The target is a prolyl 4-hydroxylase alpha subunit domain-containing protein from the Burkholderia cepacia complex.

Target sequence: MYSPQYIRHEQPFPWADFSGSLQPEAIARLRESFGELALRKVGRASGPEKAYSFLVCSLVRDSARIHEALPEAWDELVAHFTATAYAKLMLELFGVAGTDALLDVEVFKYTESDWIGPHTDRPERLVTHLFYLNEAWESGFGGLLHLLAAPRTDAVVHTIMPLAPASVAFARSEISWHFVSPVAAGRERLSVRIDLKRRM

Starting nanobody, numbered sequentially along the chain: EVQLVESGGGLVQAGGSLGLSCSASGLLIRFYDMGWYRQAPGKQREFVARILFYGKTEYADTVKGRFTISRDNAKNTVYLQMNSLKPEDTAVYYCSSKFGGGEAYWGQGTLVTVSS

Predicted complex (target, then binder):
Amino acid sequence: MYSPQYIRHEQPFPWADFSGSLQPEAIARLRESFGELALRKVGRASGPEKAYSFLVCSLVRDSARIHEALPEAWDELVAHFTATAYAKLMLELFGVAGTDALLDVEVFKYTESDWIGPHTDRPERLVTHLFYLNEAWESGFGGLLHLLAAPRTDAVVHTIMPLAPASVAFARSEISWHFVSPVAAGRERLSVRIDLKRRM
Amino acid sequence: EVQLVESGGGLVQAGGSLGLSCSASGLLIRFYDMGWYRQAPGKQREFVARILFYGKTEYADTVKGRFTISRDNAKNTVYLQMNSLKPEDTAVYYCSSKFGGGEAYWGQGTLVTVSS
Repeated sequence: MYSPQYIRHEQPFPWADFSGSLQPEAIARLRESFGELALRKVGRASGPEKAYSFLVCSLVRDSARIHEALPEAWDELVAHFTATAYAKLMLELFGVAGTDALLDVEVFKYTESDWIGPHTDRPERLVTHLFYLNEAWESGFGGLLHLLAAPRTDAVVHTIMPLAPASVAFARSEISWHFVSPVAAGRERLSVRIDLKRRM
Repeated sequence: EVQLVESGGGLVQAGGSLGLSCSASGLLIRFYDMGWYRQAPGKQREFVARILFYGKTEYADTVKGRFTISRDNAKNTVYLQMNSLKPEDTAVYYCSSKFGGGEAYWGQGTLVTVSS
């Protein structure tokens, strides 16, 4: 049964931070086998909606597994979060209970100069839940998640370190502005993103 | 809504010094790589100096040892101190900001003229 402890926040928009979403031992195993995942570089330097650059690997799309074989820790993660209990809890937490939703699981790595600029995510997204795998991090490395009151980098209201065992979630809205700041040379920022989205 | 506004340009004698500033609005420079470029009449815009968001500085060979880039994140301002100026340093100087691997924002420039 997925039953995390969490703290809800209302500014700059509704979001929550969690403790105990993943056990420390599970996080360590995910981190240790991270290099076995086949990530690809994606991005664009500019654009009307957002600009970004990072490495990504999709593990689940539209509630269906993409890869037949995963490292054991990653296979366990996918099995855990694709269980119905997780999606039901997250939809209830953000007031969209009973919505027919699909689940995506993606793994991210940001390296030197990787980032994602201010955005609110695609309209079909209902809830985003971010899990961090980094054992040590300092604010000077960049790669911080910044929650914004407006679509500008000078409108930061809250900043979240990408440190294990933290996880954070929020419901997508027209005001859920956020970005990940660029990452300094010599650093690797590791995360998992779980999206619940409307069936189209 | 992002604006970079350069100031401090003017006329100076060869061997002299001049300080440029670039004030930013609509962004916090602490997240950005900040830079100075210049364009002399009839020439292409060229790199002068940059300071990465984590503090590393880089300089063009033609200005190394004479120019110093610095930043004040609290004032949201980047500076270029130019010493031992030469007539070849005459140009319009542009401030730039770059967010990670993204496209740069540019100021409108400030003219520096170095007379012999």

All structures and binding outcomes described here are computed predictions rather than measurements.

## Design 1

Variant G102P is predicted to be affinity-lowering. Gly102 in CDR3 only grazes target Ala45 and Trp115, and the variant has no reliable pose. Proline may restrict a backbone conformation the loop needs. The starting nanobody remains the running best.

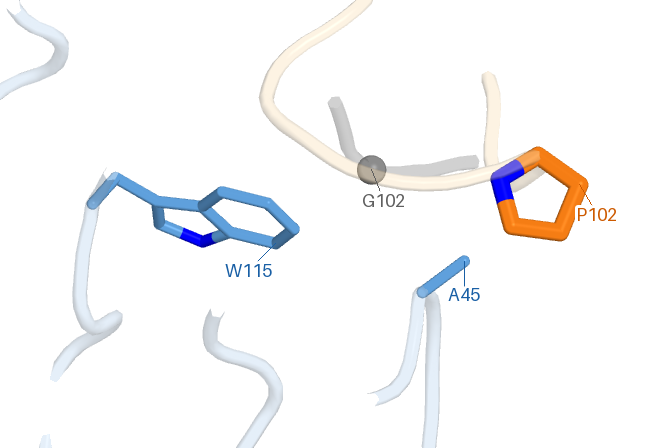
G102P overlaid on the earlier pose near target Ala45 and Trp115, with the old side chain gray, the new one orange and target residues blue. These views use one predicted model apiece and draw its polar contacts as dashes; the discussion ignores those that don't recur across predictions.

## Design 2

With G100P, the binder appears in the model to bind less tightly. Gly100 lies lightly against target Ser113, Trp115 and Pro182. The variant cannot be placed confidently, suggesting that this CDR3 position also needs flexibility or space.

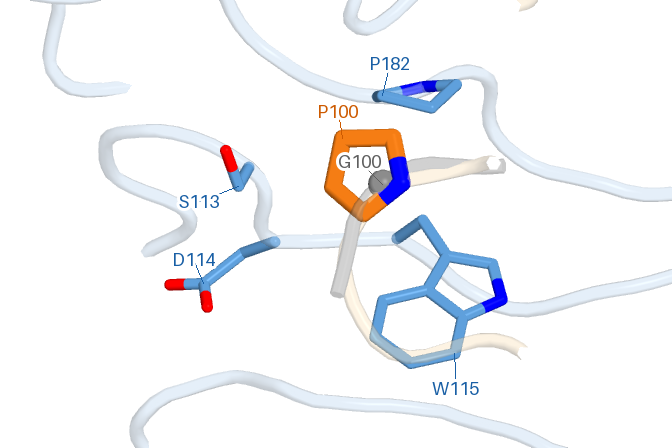
G100P overlaid on the earlier pose near target Ser113, Trp115 and Pro182.

## Design 3

K98R+F99L+A104P is expected to weaken binding. Of these CDR3 residues, only Phe99 makes steady contact, against target Trp115, Thr153, Phe179 and Pro182. Leucine offers less surface, but the pose is uncertain and no single mutation can be blamed.

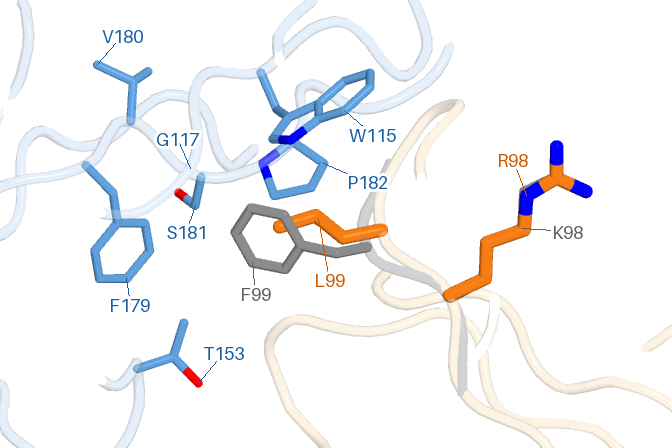
F99L and K98R overlaid on the earlier pose near target Trp115, Phe179 and Pro182.

## Design 4

Variant R30T+F53Y+F99Y is predicted to be affinity-lowering. Arg30 in CDR1 only brushes target His146, whereas Phe53 in CDR2 rests on target Phe141, Gly142 and Pro182 through Ala184. Hydroxyls at binder positions 53 and 99 may suit their largely nonpolar surroundings poorly, though no dependable pose supports this.

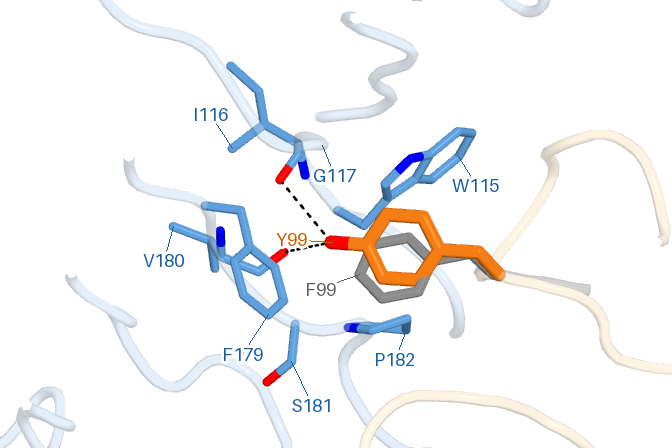
F99Y near target Trp115, Phe179 and Pro182.

## Design 5

With E103L, the binder appears in the model to bind more tightly. Glu103 in CDR3 contacts target Ser46 and forms a backbone hydrogen bond with target Ala45. Leu103 keeps only the Ser46 contact, so the contacts do not explain the gain, although removing a charge may make burial easier. This becomes the running best.

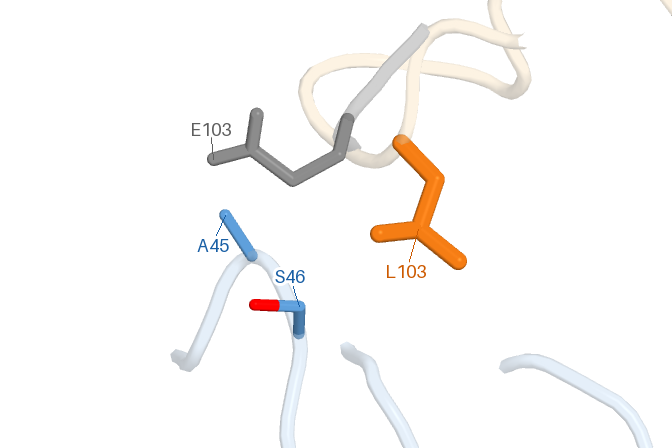
E103L beside target Ala45 and Ser46.

## Design 6

R30V+Y54W+F99K is expected to weaken binding greatly. Arg30 has no steady contact, and Tyr54 in CDR2 rests on target Ala184. The variant's pose is unresolved. Placing a lysine charge by target Trp115 and Phe179 is one plausible cost, but it is not tested alone.

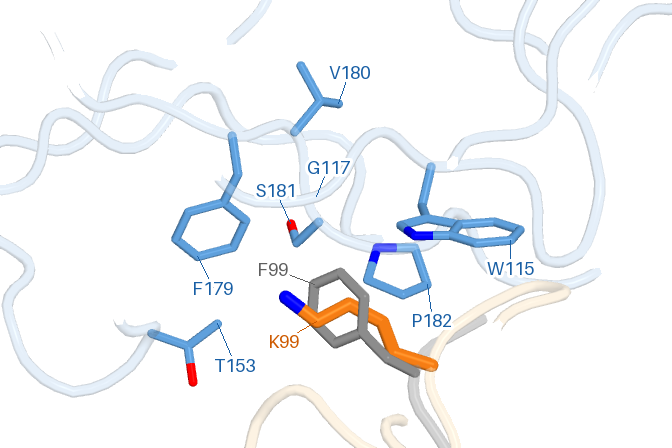
F99K overlaid on the earlier pose near target Trp115, Phe179 and Pro182.

## Design 7

Variant G101Y is predicted to be strongly affinity-lowering. Gly101 in CDR3 forms a backbone hydrogen bond with target Ser113, and the variant yields no trustworthy pose. With its present neighbors, the loop may be unable to accommodate a large ring.

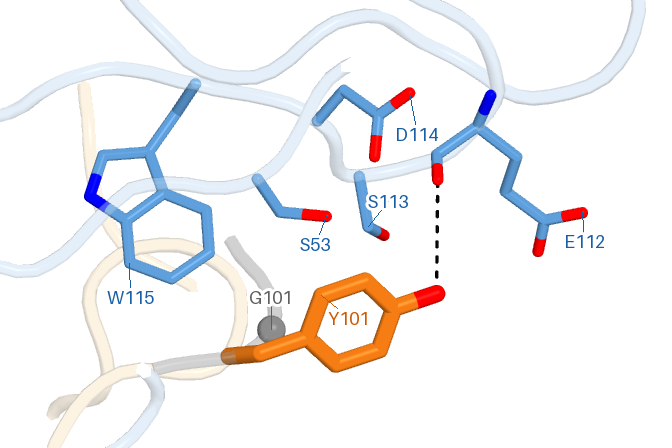
G101Y near target Glu112, Ser113 and Trp115.

## Design 8

With L52R+F99L+G101Y, the binder appears in the model to bind far more tightly. Tyr101 trades glycine's backbone bond for a hydrogen bond to the backbone of target Glu112, and lies against Glu112, Ser113 and Trp115. Leu99 retains target Trp115 and Pro182 but gives up Thr153 and Phe179. Arg52 in CDR2 just reaches target Glu112, where leucine had no steady contact.

Elsewhere, Tyr54 gains a hydrogen bond to target Glu112 and contact with Ala185, Leu103 restores the backbone bond to target Ala45, and Phe53 leaves target Phe141. Since G101Y alone is unfavorable, its effect evidently depends on one or both partners; the smaller Leu99 may let the loop settle differently. This becomes the running best.

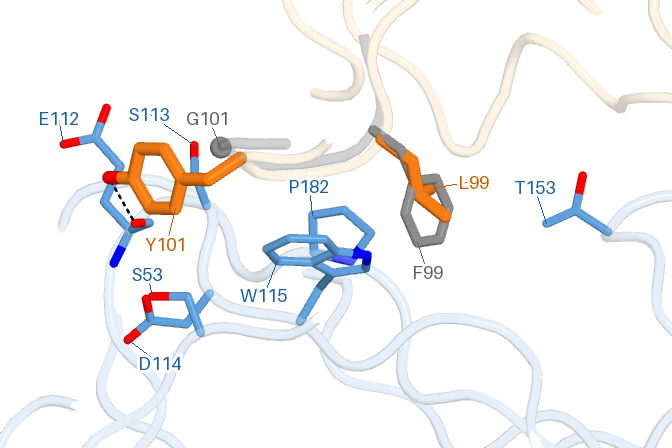
F99L and G101Y near target Glu112, Ser113, Trp115 and Pro182.

## Design 9

G26P+Y32D+G100P is expected to weaken binding greatly. In CDR1, Gly26 skims target Arg152 and Asp154, while Tyr32 contacts and hydrogen-bonds to target Thr153. No reliable pose emerges. G100P is already unfavorable alone, and losing the Tyr32 ring may add to the cost.

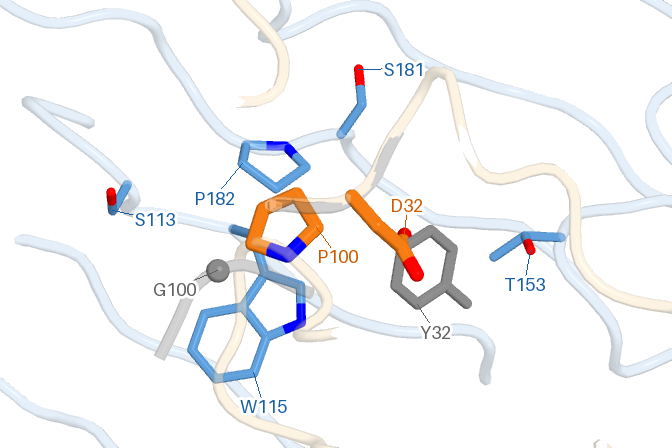
G100P and Y32D overlaid on the earlier pose near target Trp115, Thr153 and Pro182.

## Design 10

Variant F31V+Y54H+Y101W is predicted to be strongly affinity-lowering. Phe31 in CDR1 sits against target His146, Thr153, Val156, Phe179 and Ser181, a surface valine probably cannot span. The other mutations remove the tyrosine hydroxyls near target Glu112. With the pose uncertain, these effects cannot be separated.

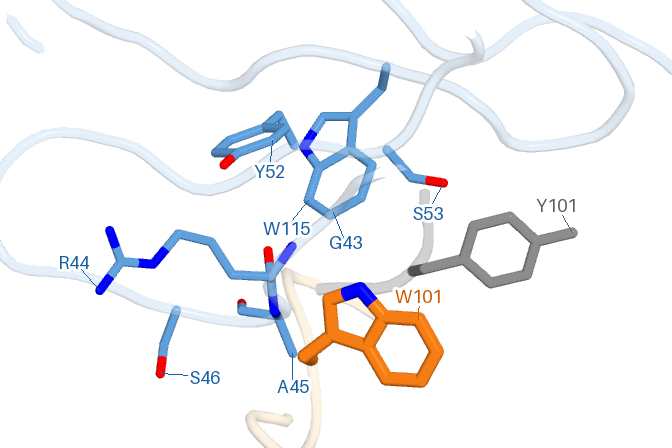
Y101W overlaid on the earlier pose near target Ala45, Tyr52 and Trp115.

## Design 11

With L27Y+F31I+L99E, the binder appears in the model to bind far less tightly. Leu27 in CDR1 is only marginally in contact with target Thr153 and Asp154. Likelier causes are the loss of the Phe31 ring and a new charge against target Trp115 and Pro182, although the variant cannot be placed reliably.

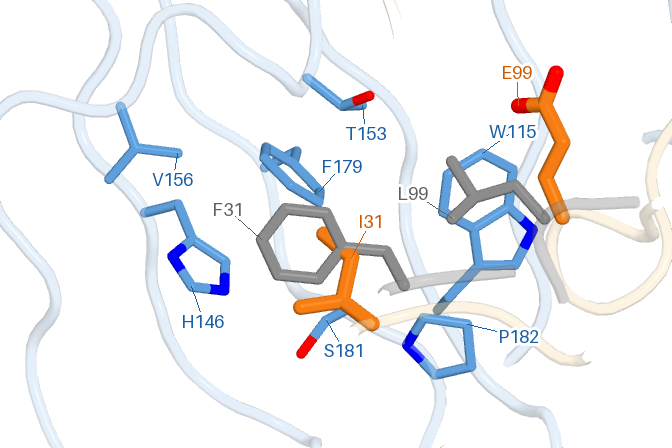
F31I and L99E near target Trp115, His146, Phe179 and Pro182.

## Design 12

F31L+F53W+G100Y is expected to weaken binding greatly. It shrinks Phe31, enlarges the ring lying on target Pro182 through Ala184, and adds bulk beside target Trp115. Any of these could spoil the fit, and there is no dependable pose to distinguish them.

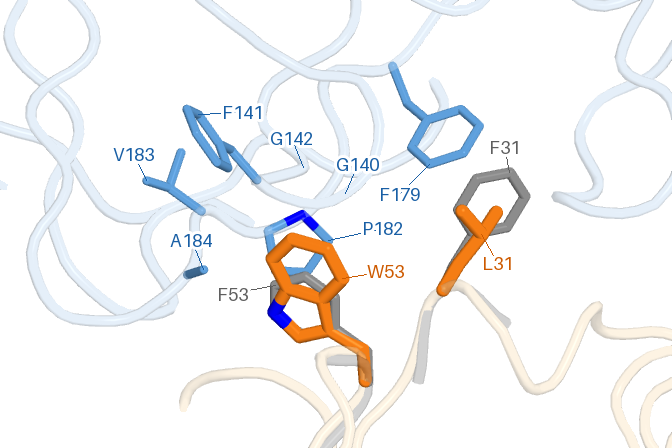
F31L and F53W overlaid on the earlier pose near target Phe179, Pro182 and Ala184.

## Design 13

Variant Y54F+K98Q+A104P is predicted to be affinity-enhancing. Phe54 loses the hydrogen bond to target Glu112 but stays on Ala184 and Ala185, whose methyl groups suit a nonpolar ring. Binder positions 98 and 104 make no steady contact before or after, so they may act through CDR3 shape. The contacts do not identify the source of the gain. This becomes the running best.

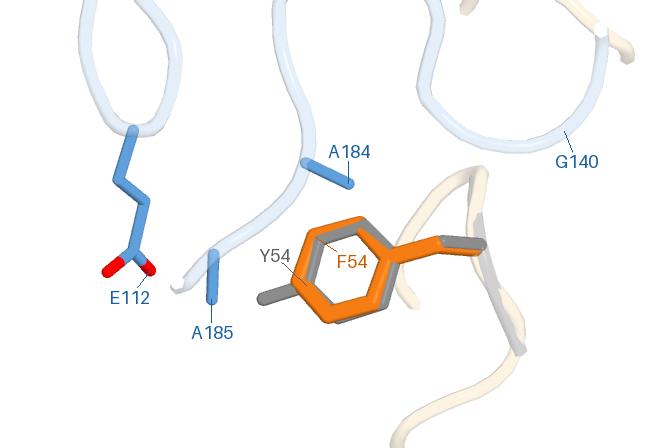
Y54F near target Glu112, Ala184 and Ala185.

## Design 14

With G100E, the binder appears in the model to bind far less tightly. The variant has no credible pose near target Ser113, Trp115 and Pro182, which Gly100 lightly touches. Together with the proline result, this suggests a need for glycine's small size or backbone freedom.

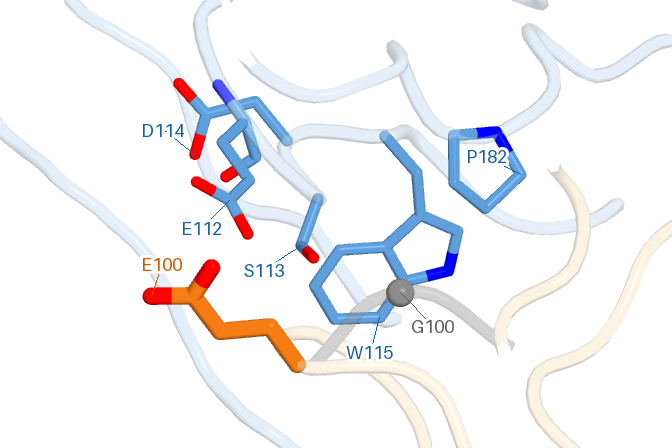
G100E overlaid on the earlier pose near target Ser113, Trp115 and Pro182.

## Design 15

F54Y+Y101G+L103P is expected to weaken binding. Tyr54 keeps target Ala184 and Ala185. Gly101 recovers the backbone bond to target Ser113 but loses the ring contacts and the bond to Glu112. Pro103, lacking an amide hydrogen, loses the backbone bond to target Ala45 and the Ser46 contact. Arg52 also loses the salt bridge to target Glu112 and the hydrogen bond to Ser113 that it makes in the running best.

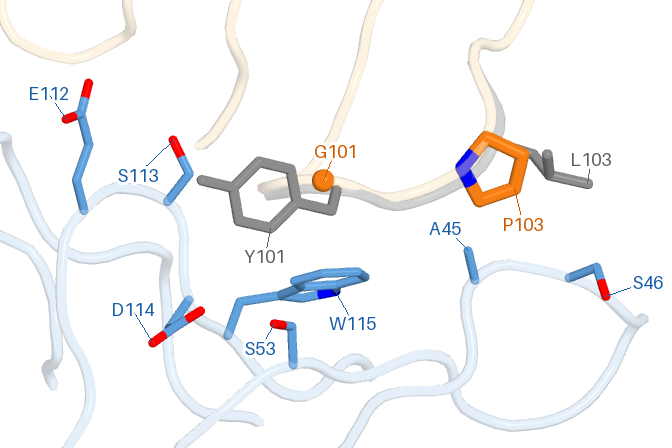
Y101G and L103P near target Ala45, Ser46, Ser113 and Trp115.

## Design 16

Variant F53L+F54Y+G102F is predicted to be strongly affinity-lowering. Leucine may cover target Pro182 through Ala184 less well than Phe53, and a ring replacing Gly102 may crowd target Ala45 and Trp115. Both explanations are tentative because the pose is unresolved.

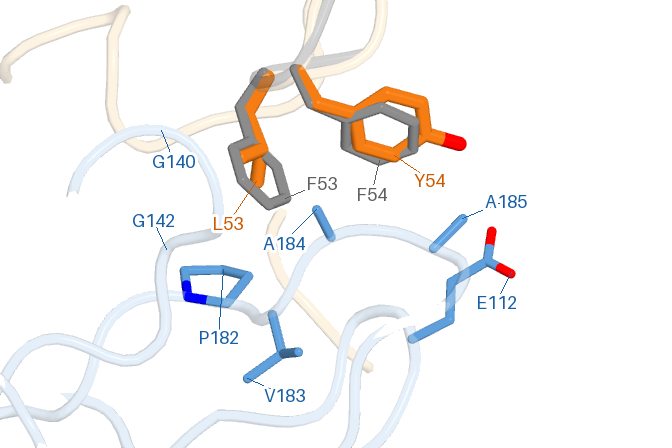
F53L and F54Y overlaid on the earlier pose near target Pro182 through Ala185.

## Design 17

With F54Y+L99F+Y101G, the binder appears in the model to bind far less tightly. Phe99 adds target Glu49, Thr153 and Phe179 to its contacts, Phe53 regains target Phe141 and Gly142, and Tyr32 bonds to target Glu49.

Against this, Gly101 exchanges the tyrosine's interactions for the backbone bond to target Ser113, Tyr54 leaves target Ala185, and Arg52 loses its salt bridge. Target Thr153 also loses its bond to the Leu28 backbone and its packing with Tyr32. These losses apparently outweigh the added contacts.

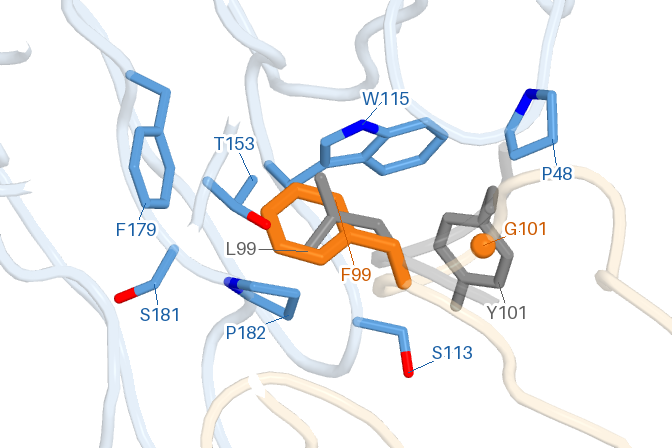
L99F and Y101G near target Ser113, Trp115, Thr153 and Phe179.

## Design 18

F31L+Y32V+L103I is expected to weaken binding greatly. Both CDR1 rings on target Thr153 are removed, along with the Tyr32 hydroxyl, and a beta-branched side chain is placed by target Ala45 and Ser46. The CDR1 losses seem the likelier cause, but no reliable pose confirms this.

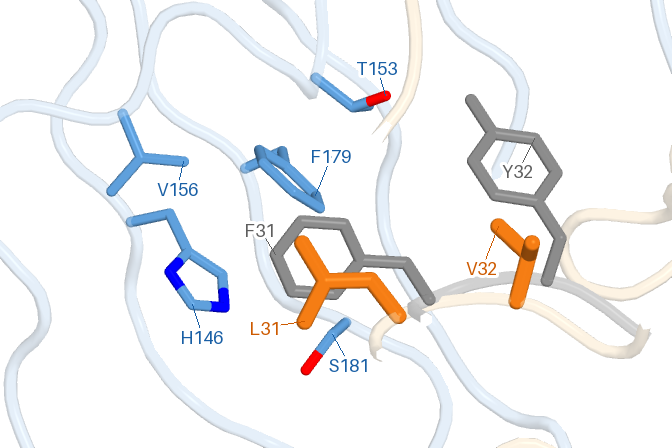
F31L and Y32V near target His146, Thr153 and Phe179.

## Overall best and target preferences

Design 13 is the overall best, carrying L52R+Y54F+K98Q+F99L+G101Y+E103L+A104P. It has a confidently modelled interface and is predicted to bind far more tightly than the starting nanobody.

Final sequence: EVQLVESGGGLVQAGGSLGLSCSASGLLIRFYDMGWYRQAPGKQREFVARIRFFGKTEYADTVKGRFTISRDNAKNTVYLQMNSLKPEDTAVYYCSSQLGYGLPYWGQGTLVTVSS

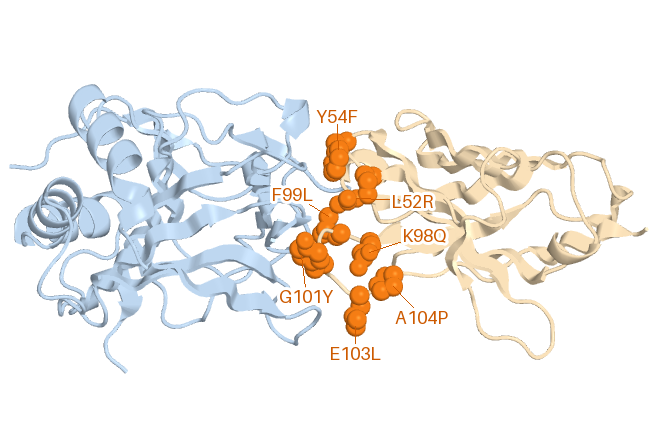
The final complex, with the target pale blue, the binder pale orange and side chains that differ from the start as orange spheres.

In CDR1, the predictions favor keeping aromatic Phe31 against target His146, Val156 and Phe179, with Tyr32 and the Leu28 backbone bonded to target Thr153. In CDR2, they favor nonpolar rings at positions 53 and 54 along target Pro182 through Ala185, and a positive Arg52 facing target Glu112.

In CDR3, they favor Leu99 on target Trp115 and Pro182, with Tyr101 covering target Ser113 and Trp115 and bonding to the Glu112 backbone. Tyr101 is favored only in the company of Leu99 and Arg52. Position 103 prefers leucine to glutamate beside target Ala45 and Ser46.

The predictions most directly disfavor replacing Gly100 with proline or glutamate, or Gly102 with proline. Smaller side chains at binder position 31 and charges at position 99 also look unfavorable, although they appear only alongside other mutations.